A tyrosine midway along a helix of the Bacillus phage portal protein stands at the centre of this binding site, its ring meeting side chains from both the first and third helices of a 70-residue minibinder. Every structure and outcome described here, and so every statement about binding, comes from computational prediction rather than measurement.

Target sequence: MTVIKVNLEETVQEFEIGGKVYRLAYDDESLGRYLRRMRAFYRSSVDATNKKFDEMTEAEQDEMTAKALKEAEEIMDTFFGEGSFHPIYEACGKSMQNLYNVIEAVGEFLEDKASKVKAEKRASYVNRK

Starting binder: MSSSSFFARFLKIQKKQLKKIARWRIIIDGFFNGVSDEILQEFLDKLDEADDADDIIEAFDAFLEYLEDQ

Backbone model:
């Protein structure tokens, strides 16, 4: 009877943000947690598409901004562990755009791990030699 | 009116994130529901062609409808 060896890949990726290293787990349980946060984030983004700044009071604008920061905090702490948001946000210069760029980088990594079509395109380029 | 200008820019950023978030959800929800790579790519292509928020929402809702029918 021949023994078949199965290579097992670690399901953790390190990200360096502002000179500090953070660990992103991408096992099935972790992915499920990320999906729940992404569902909430999607709903908030849909709500934002229905808003015009000239129709909102200053208080409503502040509330929306505060809600967006709170959601980003929940996403960062879910990705990288409790307490991760504040040092990342400081490293981002307290910029929502820079903060969303971090979320985008995580999303692109997860896309690369999940999408066979994108991986096949990369492998096609590399393997044609 | 620099605070109104700031909030207008903030809203633009939020609207831009809608397509990226929808893309992530298609990929991850597709992963958990065993959607084939070919079908997943069809939905991603439809999403990528969307030009405004209504088209993005329509493309994503079509994906959710597909999942529900499976």
């Amino acid at each position: 009877m021949t023994v078949i060896k199965v290579n097992l890949e670690e399901t953790v990726q390190e990200f360096e943000i502002g000179g500090k290293v953070y660990r992103l787990a991408y096992d099935d349980e972790s992915l499920g947690r990320y999906l729940r946060r992404m569902r909430a984030f999607y709903r908030s983004s849909v709500d934002a598409t229905n808003k015009k700044f000239d129709e909102m009071t200053e208080a409503e604008q502040d509330e929306m901004t505060a809600k967006a920061l709170k959601e980003a905090e929940e996403i960062m702490d879910t990705f990288f562990g409790e307490g991760s948001f504040h040092p990342i946000y400081e490293a981002c210069g307290k910029s929502m755009q820079n903060l969303y760029n971090v979320i985008e980088a995580v999303g692109e990594f997860l896309e690369d791990k999940a999408s066979k079509v994108k991986a096949e395109k990369r492998a096609s380029y590399v393997n044609r030699k | 009116m620099s605070s109104s200008s700031f909030f207008a820019r903030f809203l633009k950023i939020q609207k831009k994130q809608l397509k990226k978030i929808a893309r992530w959800r298609i990929i991850i929800d597709g992963f958990f529901n065993g959607v084939s790579d070919e079908i997943l790519q069809e939905f991603l292509d439809k999403l990528d062609e969307a030009d405004d928020a209504d088209d993005i929402i329509e493309a994503f809702d079509a994906f959710l409808e597909y999942l529900e029918d499976q």

That tyrosine is Tyr42. The binder's first helix runs past it, from the target's Phe53 and Met64 at one end to its Leu31 and Leu35 at the other. Each step alters the parent, the best design so far, and is judged against it.

The first step, F7E, ranks worse than the parent. Binder Phe7, early in the first helix, lies among the target's Phe53, Met56, Gln61 and Met64. The variant cannot be placed reliably, plausibly because a carboxylate is costly to bury in such nonpolar surroundings.

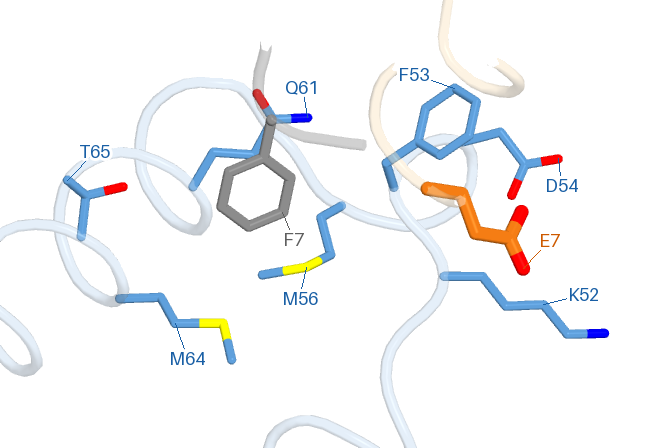
F7E is overlaid on the parent's pose near target Phe53, Met56 and Met64, with the old side chain gray, the new one orange and target residues blue. The close-ups each come from a single predicted structure, whose polar contacts are dashed; the text goes by what most predictions agree on, which may be fewer bonds.

R23F is predicted to be very harmful. The binder's Arg23 rests against target Glu111 and forms a salt bridge with it. Phenylalanine cannot pair with that charge, which may be why the binding mode becomes uncertain.

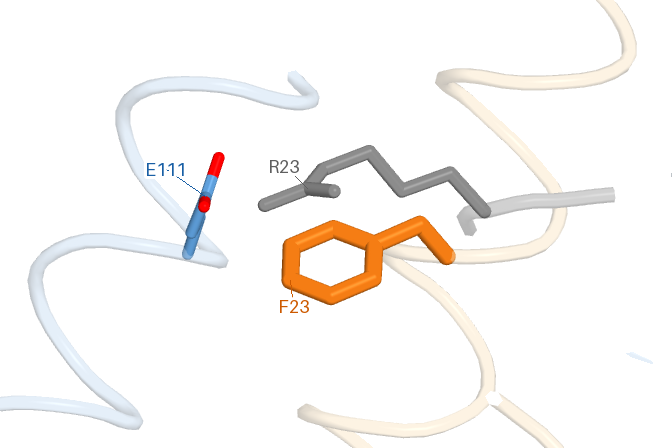
R23F is shown beside target Glu111.

I21L gives a poorer predicted binder. In the middle of the first helix, Ile21 fits against the target's Phe41 and Tyr42. Leucine has the same size but different branching, and the lack of a dependable model suggests that these rings are sensitive to shape.

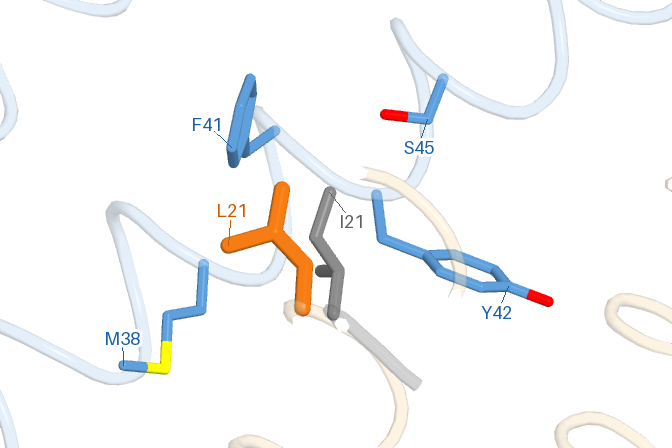
I21L is overlaid on the parent's pose near target Phe41 and Tyr42.

A22M ranks worse. Binder Ala22 only grazes target Tyr42, and with methionine the complex is poorly defined. There may be little room here for a long side chain.

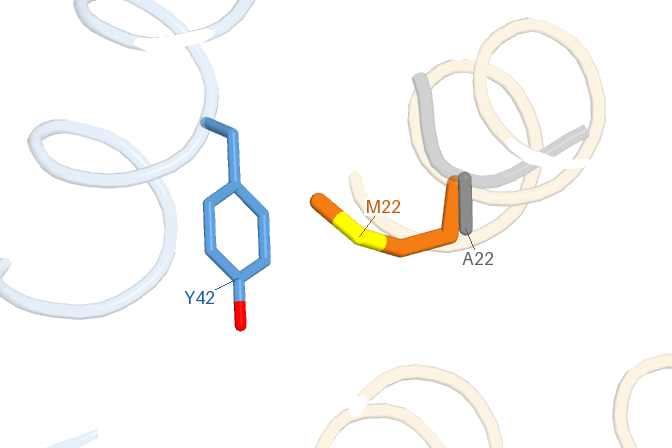
A22M appears next to target Tyr42.

The step combining A22R, R23I and F60H ranks far worse. It puts polar groups at two binder positions near target Tyr42 and removes the arginine that pairs with target Glu111. No trustworthy pose results, and the blame cannot be divided among the substitutions.

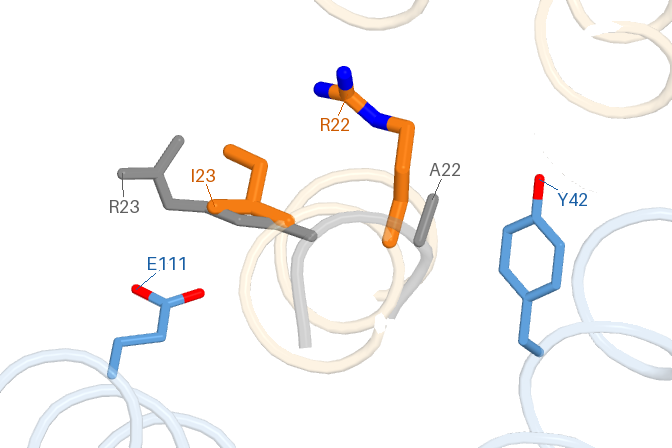
A22R and R23I are drawn with target Tyr42 and Glu111.

S4N is predicted to be harmless, with no clear benefit. Near the binder's amino terminus, serine and asparagine both touch target Phe53. Binder Phe31 gains a contact with target Ala114 at the far end of the site, but the starting design remains the parent.

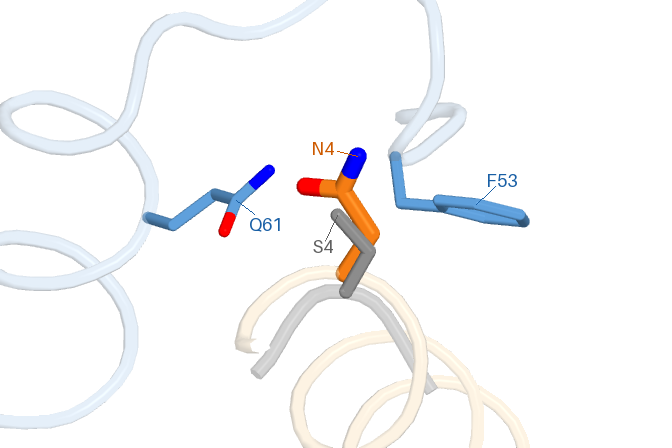
S4N is shown with target Phe53 and Gln61.

I28L is predicted to strengthen binding. Binder Ile28 leans on target Leu110, whereas leucine meets target Leu35. Moving the branch point outward probably suits the nonpolar surface there, and this variant becomes the parent.

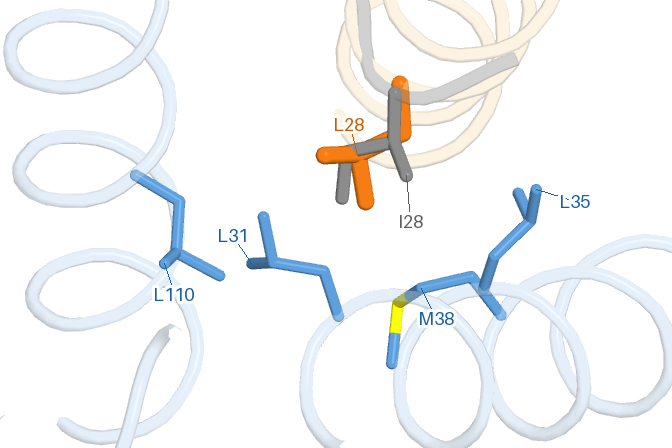
I28L is drawn among target Leu31, Leu35, Met38 and Leu110.

With L18A, the design ranks much worse. The binder's Leu18 spans the target's Tyr42, Ser45 and Val46. A methyl group presumably leaves a gap in this central patch, and no convincing arrangement of the two chains emerges.

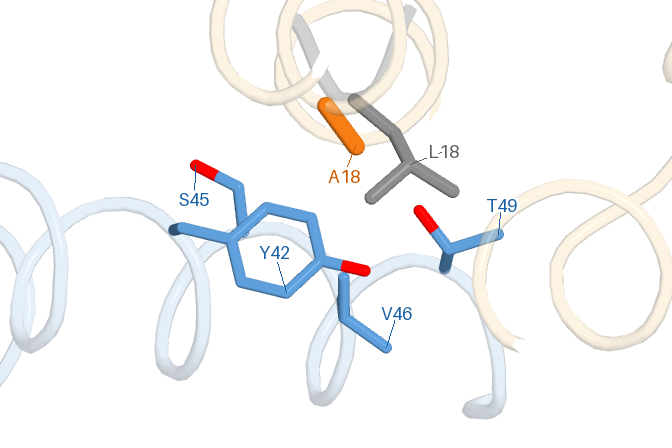
L18A is shown facing target Tyr42, Ser45 and Val46.

W24Y leaves the ranking about the same. Binder Trp24 covers the target's Met38, Ile103, Glu104 and Gly107. Tyrosine gives up the first two but hydrogen-bonds to the Glu104 backbone, while binder Phe31 picks up target Leu31. The exchange appears even, and tryptophan stays.

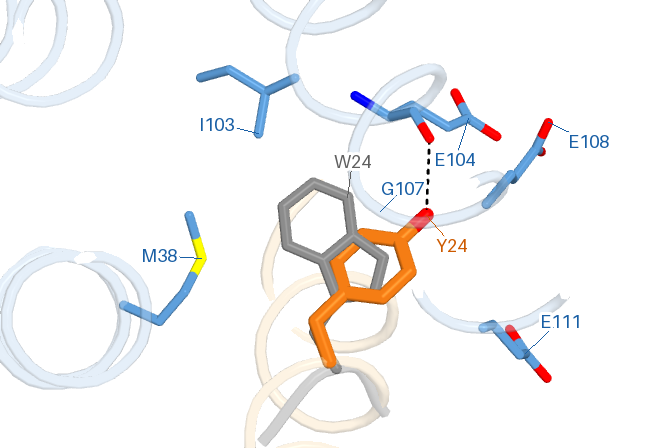
W24Y appears with target Met38, Ile103, Glu104 and Gly107.

D29E ranks far better and is carried forward. Either acid at binder position 29 touches target Leu35 and forms a salt bridge with target Arg39. Elsewhere, binder Phe31 gains target Leu31 and binder Trp24 loses target Met38. The extra methylene may let the charges meet with less strain, though the contacts alone do not explain so large a gain.

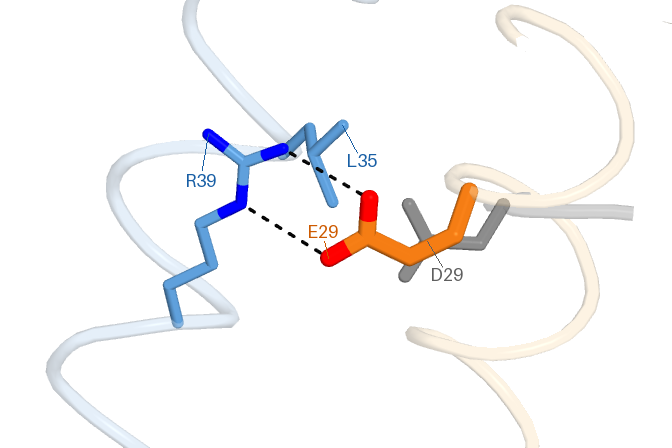
D29E is drawn beside target Leu35 and Arg39.

S36D makes no appreciable difference to the ranking and is not kept. The position lies in the loop after the binder's first helix, where neither serine nor aspartate makes lasting contact with the target.

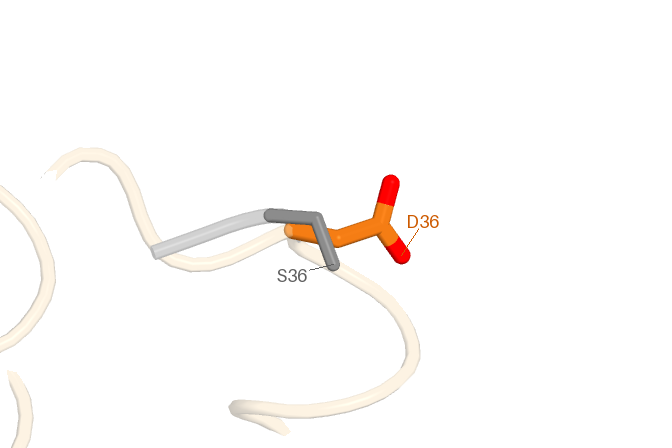
S36D is shown with no target residue near enough to draw.

Together, K15T, A22M and F32Q make a much poorer predicted binder. In the parent, Lys15 lies along target Ala48 and Thr49, Ala22 meets target Tyr42, and Phe32 covers target Leu31, Gly32 and Leu35. The variant's placement is unresolved. A22M is unfavorable alone in an earlier parent, and losing the aromatic ring may add to the cost.

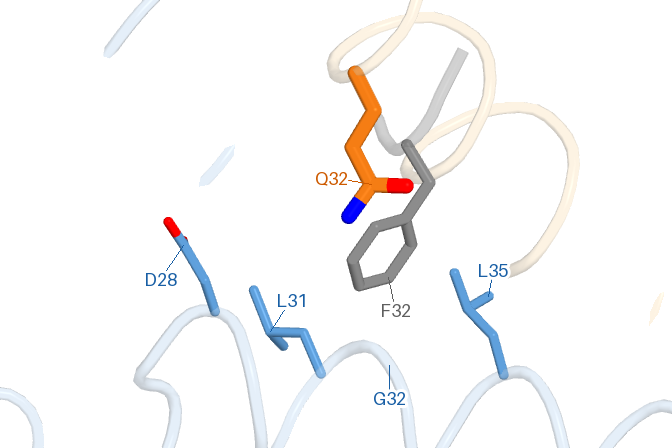
F32Q is drawn with target Leu31, Gly32 and Leu35.

Q17M is predicted to be helpful and joins the parent. Binder Gln17 touches target Tyr100; methionine keeps that contact and also reaches target Phe41, so a flexible nonpolar chain seems to suit the space between the rings. Binder Trp24 and Leu28 now meet target Met38, and Trp24 also reaches target Glu111, while binder Leu11 leaves target Lys51.

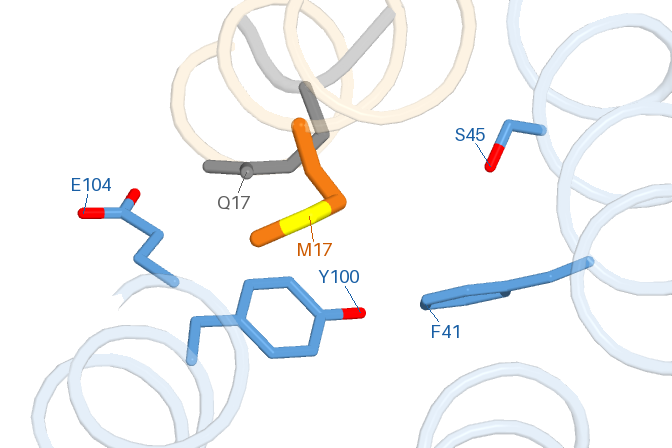
Q17M is shown near target Phe41 and Tyr100.

Made in this parent, W24Y ranks worse. Tyrosine again bonds to the backbone of target Glu104, but lacks tryptophan's reach to target Ile103 and Glu111. Binder Arg23 also stops packing against that glutamate, although binder Leu28 gains target Tyr34. The larger ring seems to have more to lose in this setting.

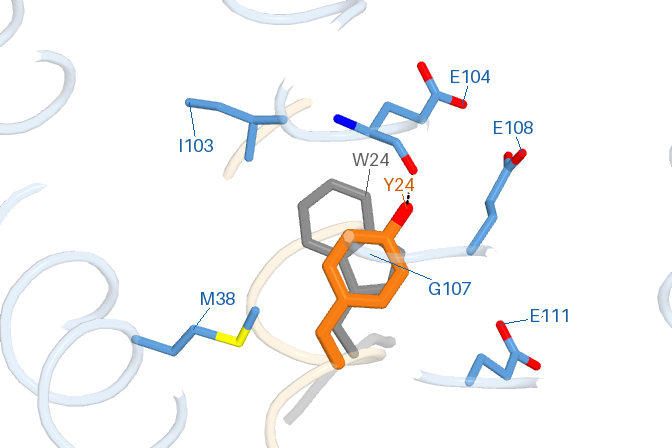
W24Y is drawn among target Met38, Ile103, Glu104 and Glu111.

The combination of L11V, W24Y and F31Y is predicted to weaken binding. Binder Val11 retains leucine's contact with target Phe53, and binder Tyr24 behaves as in the previous step. Binder Tyr31 keeps the ring contacts with target Asp28, Leu31 and Ala114 and adds a hydrogen bond to Asp28, which is not enough to make the set favorable.

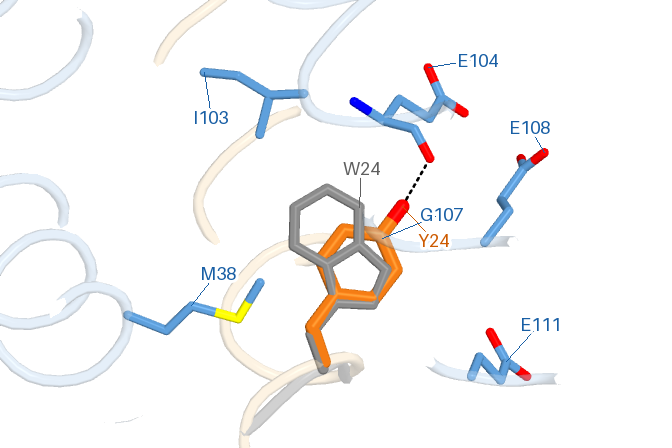
W24Y from this combination appears with target Met38, Glu104 and Gly107.

I57F ranks about level with the parent. On the binder's third helix, Ile57 touches target Val46, and phenylalanine extends to target Tyr42 and Thr49 as well. Other contacts appear, including some with target Ser115 and Val117, while binder Leu18 loses target Ser45. The broader footprint brings no clear advantage, so isoleucine is retained.

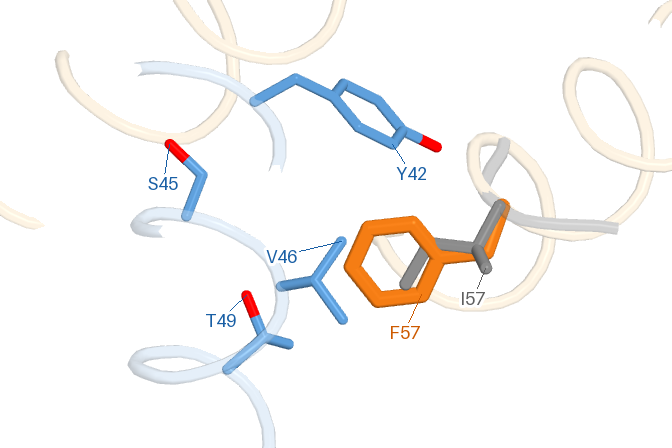
I57F is shown beside target Tyr42, Val46 and Thr49.

S3N, A22L and F32T are jointly predicted to be very harmful. Binder Asn3 lacks serine's hydrogen bond to target Glu58. Binder Leu22 still meets target Tyr42, but neighboring Ile21 no longer does, one of several shifts along the helix. Binder Thr32 abandons the patch of target Leu31, Gly32 and Leu35, a plausible contributor that this step does not isolate.

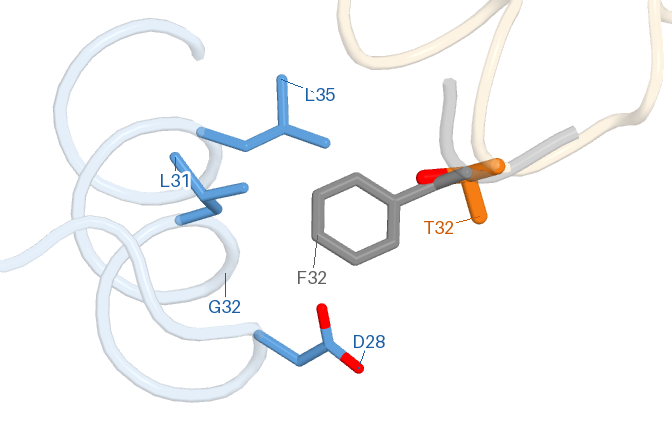
F32T is drawn near target Leu31, Gly32 and Leu35.

A step with Q14R, I21T and E29P ranks far worse. It replaces the binder glutamine that hydrogen-bonds to target Tyr100, the isoleucine against target Phe41 and Tyr42, and the glutamate paired with target Arg39. Proline may also distort the helix, but the modelled complex is too uncertain to show what changes.

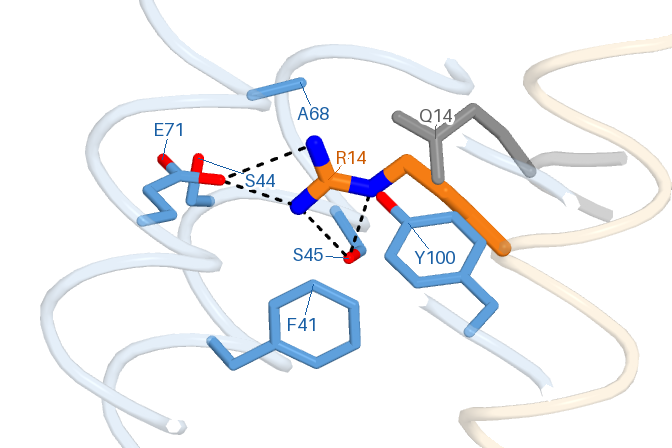
Q14R is shown with target Ser45, Glu71 and Tyr100.

W24Y, R25I and A53I together yield a better predicted binder, and all are kept. Binder Arg25 sits close to the like charge of target Arg39; isoleucine removes that pairing, preserves contact with target Met38, Arg39 and Tyr42, and adds Leu35. Binder Ile53 touches target Thr49 as alanine does, and Tyr24 makes its bond to the target's Glu104 backbone. Among other gains and losses, binder Gln14 bonds to target Ser45 and binder Lys20 pairs with target Glu120. Since W24Y alone ranks worse in this parent, the benefit presumably depends on one or both of its companions, perhaps through relief of repulsion.

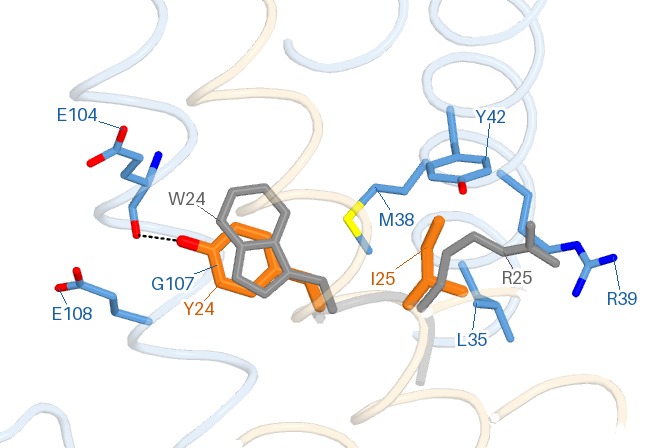
W24Y and R25I are drawn with target Leu35, Met38, Arg39, Tyr42 and Glu104.

This last variant is the best design overall and ranks far better than the start. It carries Q17M, W24Y, R25I, I28L, D29E and A53I.

Final binder: MSSSSFFARFLKIQKKMLKKIARYIIILEGFFNGVSDEILQEFLDKLDEADDIDDIIEAFDAFLEYLEDQ

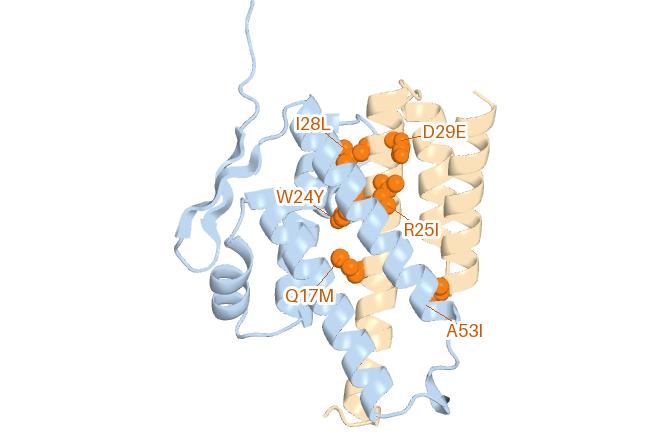
The final complex is shown with the target pale blue, the binder pale orange and the side chains that differ from the start as orange spheres.

For this target, the predictions favor a long helix with a closely fitted nonpolar face. On the binder, that means an aromatic ring at position 7 for the patch around target Phe53, and methionine at 17, leucine at 18 and isoleucine at 21 around target Phe41 and Tyr42. Leucine at 28 suits target Leu35, as apparently do isoleucine at 25 and phenylalanine at 32, though those two are tested only in combinations. Binder position 24 accommodates an aromatic ring over target Gly107, with tyrosine's standing against tryptophan depending on context.

Alongside that face, the predictions favor complementary charges: binder Glu29 for target Arg39 and binder Arg23 for target Glu111. They disfavor an acid at binder position 7, a shortened side chain at 18, altered branching at 21, extra bulk at 22 and loss of the arginine at 23, while the substitutions tried at 4, 36 and 57 make little difference.